Antibody Fv design against a Geodermatophilus antibiotic biosynthesis monooxygenase

This site on the antibiotic biosynthesis monooxygenase from Geodermatophilus mixes aromatic rings and prolines with polar backbone groups and a neighboring glutamate and arginine. A binder has to cover the nonpolar surface while leaving the polar and charged groups with suitable partners.

Target sequence: MSTAILINCFEVAPDQDERFLTLWKQADELLRSRGGYRSTCLHKALGPQARFRYINVAELDAVETWQSIVSSPGFGAIAEQMRQFQPSPGLYAVEISHTVPSTEPA

Starting Fv: VH: QVQLVQSGAEVKKPGSSVKVSCRASGGSLYYYGVSWVRQAPGQGLEWMGGILQMYGVLHYAQKFQGRVTITADASTSTAYMELSSLRSEDTAVYYCARTGTEDDDSYGTYGLPFGYWGQGTLVTVSS VL: AIRMTQSPSSVSASVGDRVTITCRASQSISKYLAWYQQKPGKAPKLLIYSASTLQSGVPSRFSGSGSGTDFTLTISSLQPEDFATYYCQQYDTLTRTFGPGTKVDIK

In silico complex, binder last:
């Protein structure tokens, strides 16, 4: 079974952070409750020059399970509300992975 | 509103392939689920598979796995269904259908019933 | 795949009659059931979704009910334009499944 990575990029105005995070948490709860991904990490841009204010990176155990959830009737309501943030999702495979050991722990 | 226009009728020989197109007017197919449904003469409706490009959803009914290929081209708002190794029992009308209802146009989801249908494409498989 | 059955397979009825069509799923599909009408030579038309919600432009004589595994489509007063085949369809799972259809004929 190959591991798939969902990456979703969002365009969010700074005054819309609270609205976006509320909606994102609803999507997250639905996906977690149904086994939609193994892990997820929502990243916020450190500075204003980044094109996407938020990027979500999720590891999927089974692409079919995730596809089933986002294809469900319940997910559609959340997807419609997220439309305003112009989501740009994609599915990726890990092509190259490295972990560099820390040399300065404390 | 959204109209789905399919390619014309085709006559095919056993063992060949057919590719049916479905073009949407009034909106991109990238954000919306598109399915293919067939109906043999005198028979019921049979779901073949569907695609939602936005979220990478691509799924085929078990019966057609390995013979059907569903694709879509967002730049032309056109979906395609290709069926290979044709047999006489593949003679049917092939419909494309897009998800949506009065209350929900199904943006970003595949999980709604089929509110929009193409006119159907008759594929006849005979020698 | 979820199996769908319909009963009856056909019915002959007069204009003005009440017609009831049932649909049964092999497992619970909650309320995620649609009904379609199809006339000869034409594409199916969505009538009802979420078991009981009428699609726009569908006459109020059509109604749907049920949840779980048992669902019903009712035509309260059959009209000449209602002669068609009616299909139920579950959309709870990624693999969609239609019922075998119920043909309604005028007699």
């Amino acid at each position: 079974m190959s591991t798939a990575i969902l990456i979703n990029c969002f365009e969010v105005a700074p005054d819309q952070d609270e609205r976006f995070l509320t909606l994102w948490k609803q999507a997250d709860e639905l996906l977690r409750s149904r086994g939609g991904y193994r892990s997820t990490c929502l990243h916020k841009a450190l500075g204003p020059q980044a094109r996407f204010r938020y990027i979500n990176v999720a590891e999927l155990d089974a692409v079919e399970t995730w596809q089933s959830i986002v294809s469900s009737p319940g997910f559609g309501a959340i997807a419609e509300q997220m439309r305003q943030f112009q989501p740009s999702p994609g599915l990726y495979a890990v092509e190259i992975s490295h972990t560099v050991p820390s040399t300065e722990p404390a | 509103q959204v109209q789905l226009v399919q390619s014309g009728a085709e006559v095919k020989k056993p063992g060949s392939s057919v590719k049916v197109s479905c073009r949407a007017s009034g909106g991109s197919l990238y954000y919306y689920g598109v399915s293919w449904v067939r109906q043999a003469p005198g028979q019921g409706l049979e779901w073949m598979g569907g695609i939602l490009q936005m979220y990478g959803v691509l799924h085929y009914a078990q019966k057609f796995q390995g013979r059907v290929t569903i694709t879509a081209d967002a730049s032309t708002s056109t979906a395609y269904m290709e069926l290979s190794s044709l047999r006489s029992e593949d003679t049917a009308v092939y419909y494309c259908a897009r998800t949506g209802t009065e209350d929900d146009d199904s943006y970003g989801t595949y999980g709604l019933p089929f509110g929009y249908w193409g006119q159907g494409t008759l594929v006849t498989v005979s020698s | 795949a979820i199996r769908m059955t319909q009963s009856p397979s056909s019915v002959s009825a007069s204009v003005g009659d009440r017609v009831t069509i049932t649909c049964r799923a092999s497992q619970s599909i909650s309320k995620y059931l649609a009904w379609y009408q199809q006339k000869p030579g034409k594409a199916p038309k969505l009538l009802i979704y979420s078991a009981s919600t009428l699609q726009s432009g569908v006459p109020s004589r059509f109604s749907g009910s049920g949840s779980g595994t048992d669902f019903t489509l009712t035509i309260s007063s059959l009209q000449p334009e209602d002669f068609a085949t009616y299909y139920c369809q579950q959309y709870d799972t990624l693999t969609r499944t239609f019922g075998p259809g119920t043909k309604v004929d005028i007699k």

All structures and binding effects described here come from calculation, not experiment. Numbering is sequential along each chain rather than by an antibody scheme. Binder residues carry VH or VL, and residues without a chain label belong to the target.

The first variant is VH p.Gly56Phe in CDR-H2, where the glycine backbone hydrogen-bonds to Gln67. The substitution is computed to be favorable and gives the current lead. Phenylalanine keeps that bond and lies against Leu6, Pro89, Gly90 and Leu91, while VH Tyr55 gains hydrogen bonds to Asn8 and Trp66. The ring probably covers nonpolar surface that glycine leaves open.

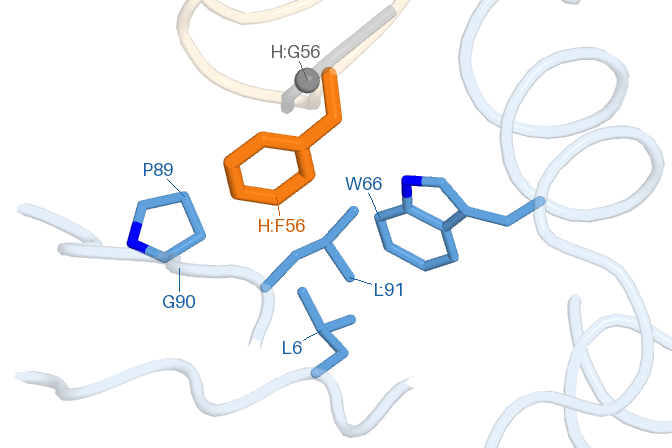
VH p.Gly56Phe is shown with Leu6, Trp66, Pro89, Gly90 and Leu91, with the old residue in gray, the new in orange and the target in blue. Throughout, dashed lines are the polar contacts of just the one model drawn; some don't hold up in repeat predictions, and the text doesn't count them.

VH p.Met54Tyr replaces a CDR-H2 methionine that rests on Pro87 and Pro89. Against the current lead, it is computed to be unfavorable. Tyrosine keeps the Pro89 contact and hydrogen-bonds to the Pro87 backbone, but VH Tyr55 loses both new bonds and VH Tyr32 loses its bond to Arg83. Fitting the rigid ring may cost more than its own bond returns.

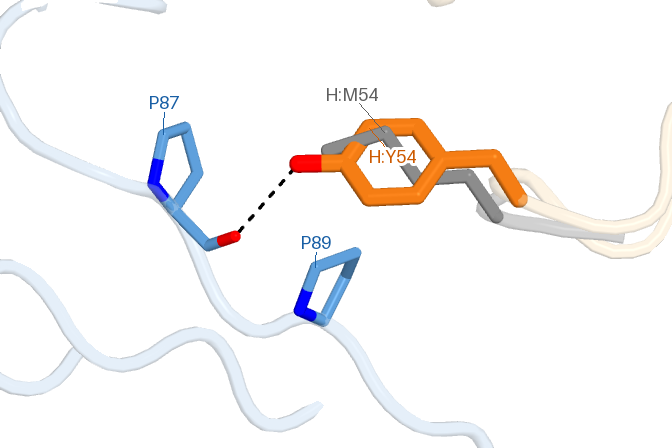
VH p.Met54Tyr is shown beside target Pro87 and Pro89.

In CDR-H3, VH p.Leu112Lys changes a leucine with no consistent target contact. The effect is computed to be strongly unfavorable. The complex can no longer be modelled reliably, so contacts offer no explanation. One possibility is that leucine supports the loop in a way a charged residue cannot.

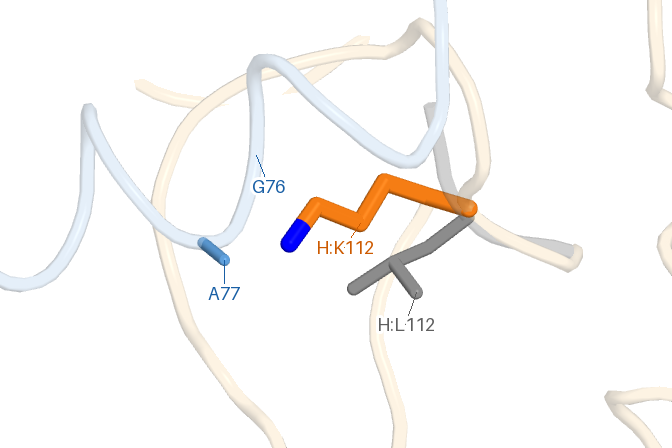
VH p.Leu112Lys is overlaid on the earlier design's pose near target Gly76 and Ala77.

VH p.Tyr30Trp enlarges a CDR-H1 ring that only grazes Pro89. It is computed to be unfavorable. Tryptophan finds no lasting contact, and the bond from VH Tyr55 to Asn8 disappears, suggesting that the added bulk disturbs CDR-H2 without covering more target.

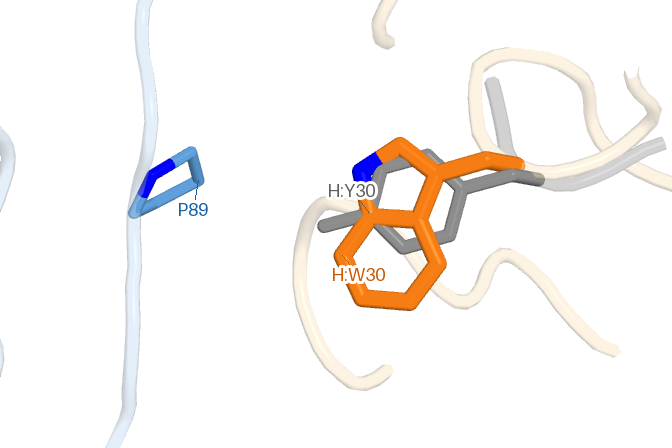
VH p.Tyr30Trp is shown with target Pro89.

VH p.Phe56Trp revisits the ring that covers Leu6, Pro89, Gly90 and Leu91. This variant is computed to be unfavorable, so phenylalanine stays. Tryptophan keeps the backbone bond to Gln67 but packs only against Leu91, and VH Tyr55 loses its bonds to Asn8 and Trp66. The patch appears to fit a single ring better than either glycine or an indole.

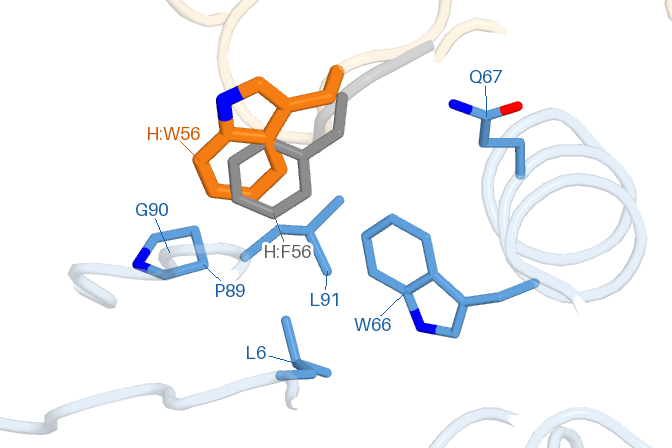
VH p.Phe56Trp is shown among target Leu6, Trp66, Gln67, Pro89, Gly90 and Leu91.

Next door, VH p.Tyr55His alters a residue that contacts Trp66, Val70, Phe75 and Pro89, hydrogen-bonding to Asn8 and, through its backbone, to Trp66. The change is computed to be favorable and joins VH Phe56 in the current lead. Histidine keeps all four packing partners and trades those bonds for a side-chain bond to Trp66. Elsewhere, VL Leu94 meets Ser71, VH Asp104 no longer sits close to the like-charged Glu80, and VH Phe56 releases Leu6 and Pro89. A compact polar ring plausibly suits Trp66, though reduced repulsion may also contribute.

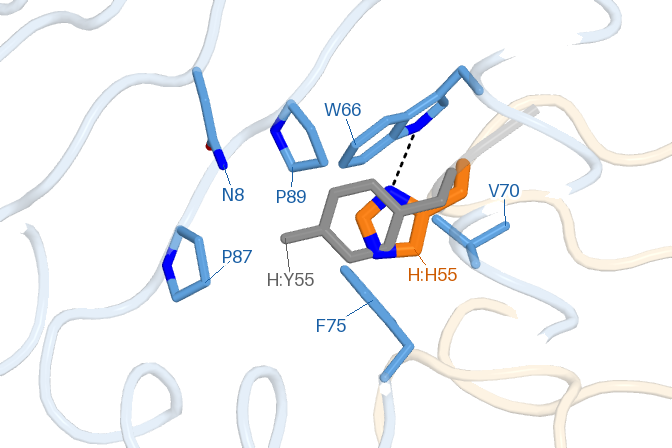
VH p.Tyr55His is shown with target Asn8, Trp66, Val70, Phe75, Pro87 and Pro89.

VH p.Gly111Ser adds a side chain where CDR-H3 now skims Val70, Ser71, Ser72 and Pro73. The result is computed to be unfavorable. Serine brushes only Ser71 and Ser72. The bonds from VH His55 to Trp66 and VH Thr109 to Val70 vanish, VH Val57 leaves Gln67, and VH Asp104 again approaches Glu80. Even a small side chain here seems to shift the wider interface.

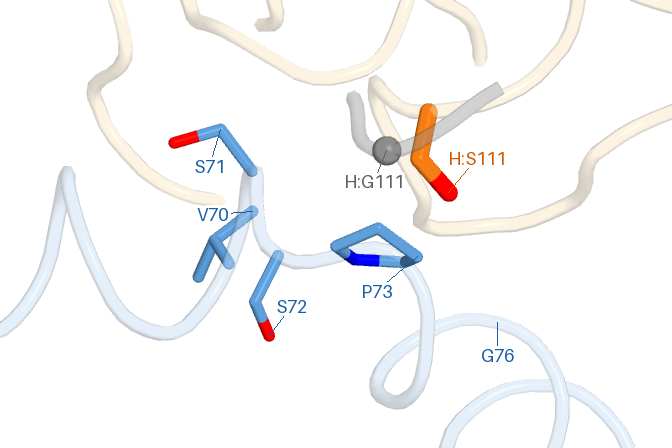
VH p.Gly111Ser is shown alongside target Val70 through Pro73 and Gly76.

VH p.Val57Thr swaps a methyl for a hydroxyl on a CDR-H2 residue lying against Gln67. It is computed to be strongly unfavorable. No dependable binding geometry emerges. Since the two side chains have similar shapes, the added polarity is the likely cause.

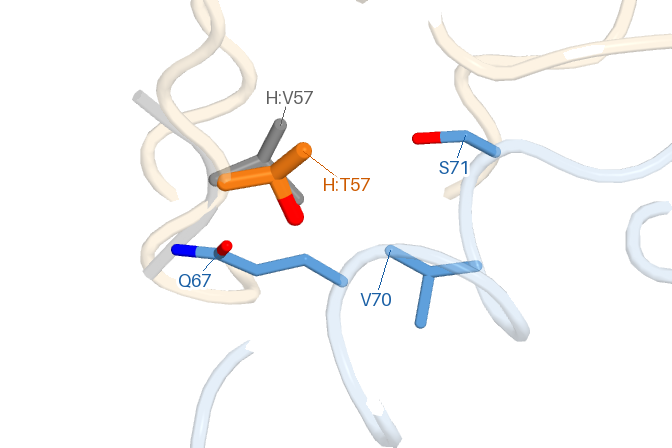
VH p.Val57Thr is shown near target Gln67, Val70 and Ser71.

In CDR-L3, VL p.Asp92Asn neutralizes an aspartate in marginal contact with Pro73. This substitution is computed to be unfavorable. The local contact is unchanged and VH Ser106 reaches Gly76, but Arg83 loses its salt bridge with VH Asp105 and its hydrogen bond with VH Tyr32. The penalty therefore looks indirect.

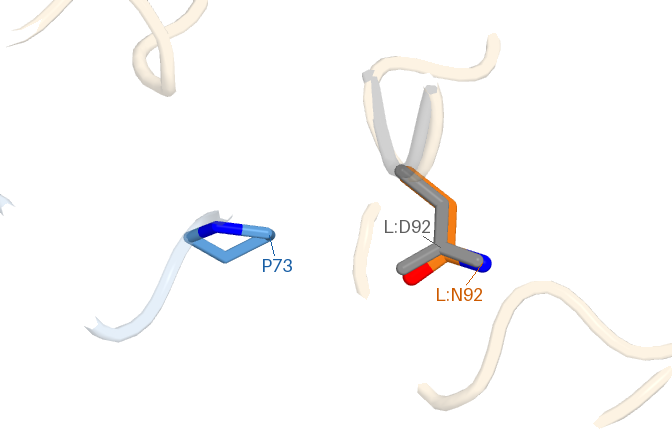
VL p.Asp92Asn is shown beside target Pro73.

VH p.Thr109Tyr replaces a CDR-H3 threonine that hydrogen-bonds to the Val70 backbone and sits against Gly76. The variant is computed to be strongly unfavorable, and its placement on the target is uncertain. So close to the target's main chain, there is probably room for a short hydroxyl-bearing side chain but not for a phenol.

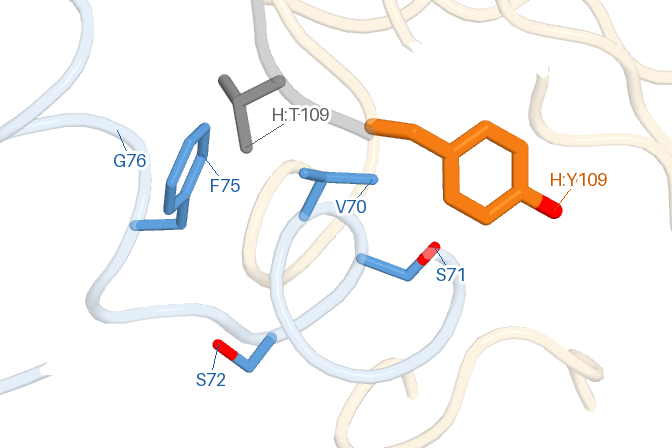
VH p.Thr109Tyr is overlaid on the earlier design's pose with target Val70, Ser71, Ser72, Phe75 and Gly76.

VH p.His55Phe exchanges the imidazole that bonds to Trp66 and also contacts Val70, Phe75 and Pro89. The exchange is computed to be unfavorable, and histidine is retained. Phenylalanine has the same packing partners but bonds to Trp66 through its backbone, as tyrosine does. VH Thr109 and VH Tyr110 lose their bonds to Val70, although VH Phe56 regains Pro89 and VH Gly111 bonds to Ser71. Since histidine outperforms both six-membered rings, its smaller size or its ring hydrogen bond likely matters.

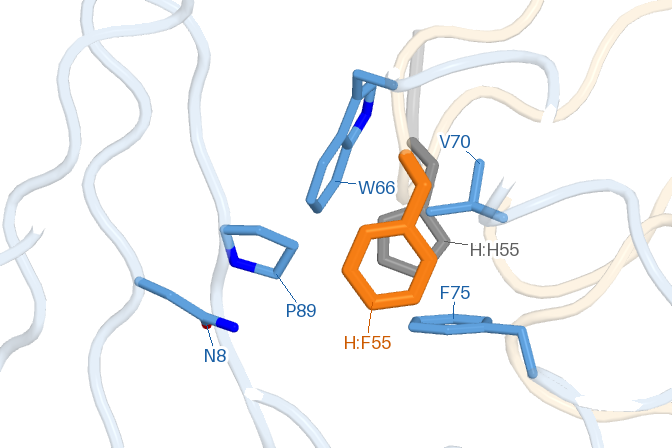
VH p.His55Phe is shown with target Asn8, Trp66, Val70, Phe75 and Pro89.

VH p.Tyr107Asp puts a carboxylate in place of the CDR-H3 ring that leans on Arg83. It is computed to be strongly unfavorable. The model settles on no trustworthy arrangement. Aspartate could in principle pair with arginine, but it gives up the ring's broad surface and may be repelled by Glu80 and the loop's other acids.

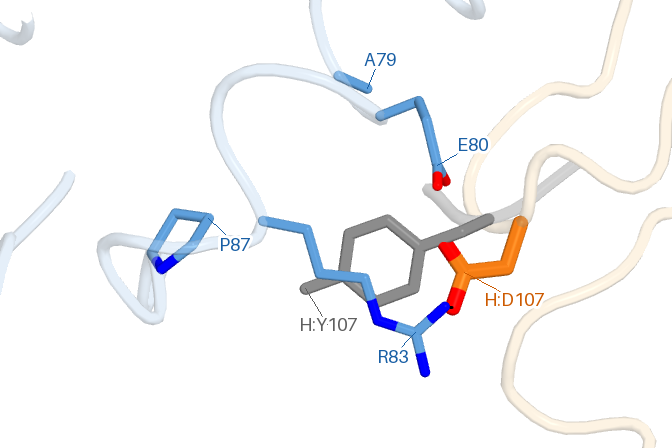
VH p.Tyr107Asp is shown near target Ala79, Glu80, Arg83 and Pro87.

VL p.Tyr91Gln changes a CDR-L3 tyrosine that lightly contacts Ser71 and Pro73. This too is computed to be strongly unfavorable. Glutamine keeps only a faint contact with Pro73, and VH Asp105 parts from both Glu80 and Arg83, losing its salt bridge. The aromatic ring may help position the adjacent CDR-H3.

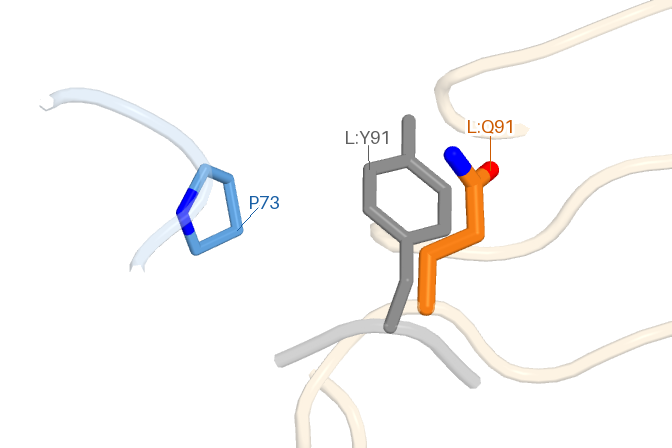
VL p.Tyr91Gln is shown with target Pro73.

VH p.Gly108Asp introduces an acid at a CDR-H3 glycine that just reaches Phe75 and Ala79. The substitution is computed to be strongly unfavorable. The bound arrangement is too uncertain for new contacts to be assigned. A carboxylate would probably be crowded and poorly solvated against these two nonpolar residues, and the loop may also rely on glycine's flexibility.

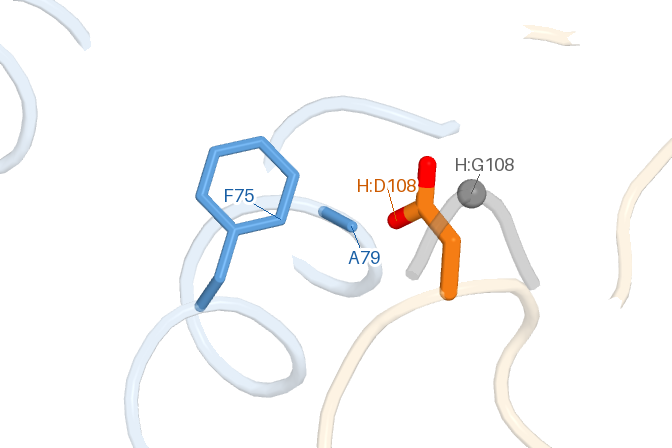
VH p.Gly108Asp is overlaid on the earlier design's pose beside target Phe75 and Ala79.

VL p.Tyr91Trp replaces the CDR-L3 tyrosine at the edge of Ser71 and Pro73. The effect is computed to be favorable, and the variant becomes the current lead. Tryptophan makes a full packing contact with Pro73, with no changes elsewhere. Aromatic faces pair well with proline rings, which would explain the order of tryptophan, then tyrosine, then glutamine.

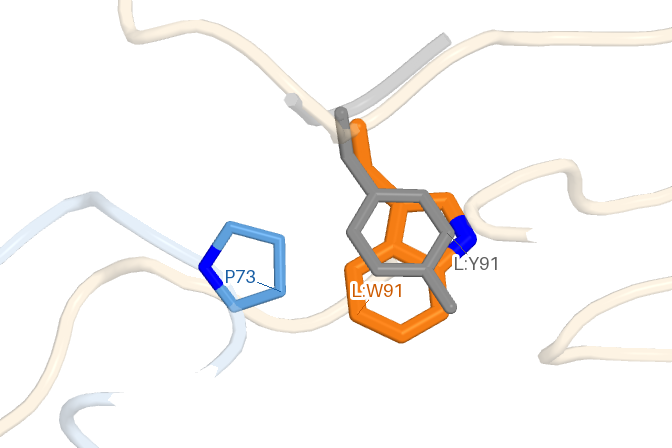
VL p.Tyr91Trp is shown with target Pro73.

With VL Trp91 in place, VH p.Gly111Ser again changes the glycine that skims Val70, Ser71, Ser72 and Pro73. It is computed to be unfavorable in this background as well. This time serine lies against Ser71, Ser72 and Pro73 and hydrogen-bonds to the Ser72 backbone, while VH Val57 gains contact with Val70. These added contacts do not explain the result. Both serine variants may pay for disturbing a loop shape that glycine adopts more easily.

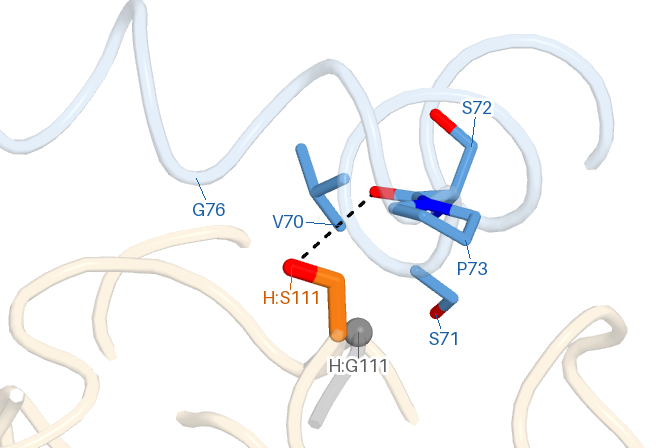
VH p.Gly111Ser is shown near target Val70, Ser71, Ser72, Pro73 and Gly76.

The best design overall combines VH p.Tyr55His/p.Gly56Phe with VL p.Tyr91Trp. Relative to the starting Fv, this combination is computed to be strongly favorable, though its interface is predicted with only moderate confidence.

Final Fv: VH: QVQLVQSGAEVKKPGSSVKVSCRASGGSLYYYGVSWVRQAPGQGLEWMGGILQMHFVLHYAQKFQGRVTITADASTSTAYMELSSLRSEDTAVYYCARTGTEDDDSYGTYGLPFGYWGQGTLVTVSS VL: AIRMTQSPSSVSASVGDRVTITCRASQSISKYLAWYQQKPGKAPKLLIYSASTLQSGVPSRFSGSGSGTDFTLTISSLQPEDFATYYCQQWDTLTRTFGPGTKVDIK

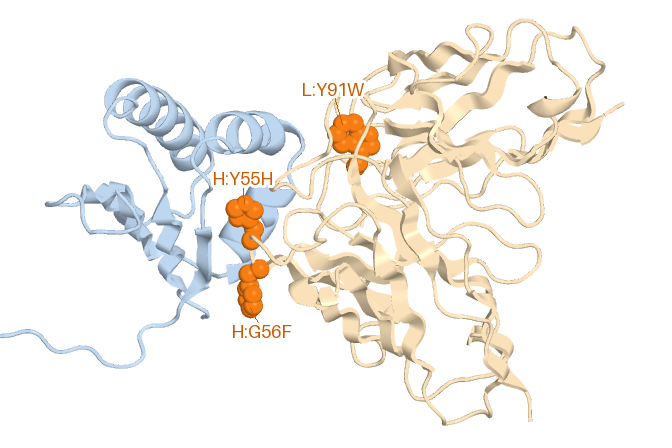
The whole final complex is shown with the target in pale blue, the binder in pale orange and the side chains that differ from the start as orange spheres.

The predictions favor a binder that covers this target's nonpolar surface with rings sized to each position. In CDR-H2, that means a flexible methionine at VH 54 over Pro87 and Pro89, a compact hydrogen-bonding histidine at VH 55 beside Trp66, a phenyl ring at VH 56 against Val63 and Leu91, and a nonpolar valine at VH 57 against Gln67. Pro73 is best served by aromatic faces, from VL Trp91 and VL Tyr32.

In CDR-H3, the predictions favor a close approach, with glycines at VH 108 and 111 and with VH Thr109 and VH Tyr110 hydrogen-bonding to the Val70 backbone. Arg83 is held by the ring of VH Tyr107, a salt bridge from VH Asp105 and a hydrogen bond from VH Tyr32 in CDR-H1. VH Leu112 and VL Asp92 are worth keeping despite little direct contact. The calculations argue against bulkier rings at VH 30, 54, 56 and 109, new charges at VH 107, 108 and 112, and polar replacements at VH 57 and VL 91.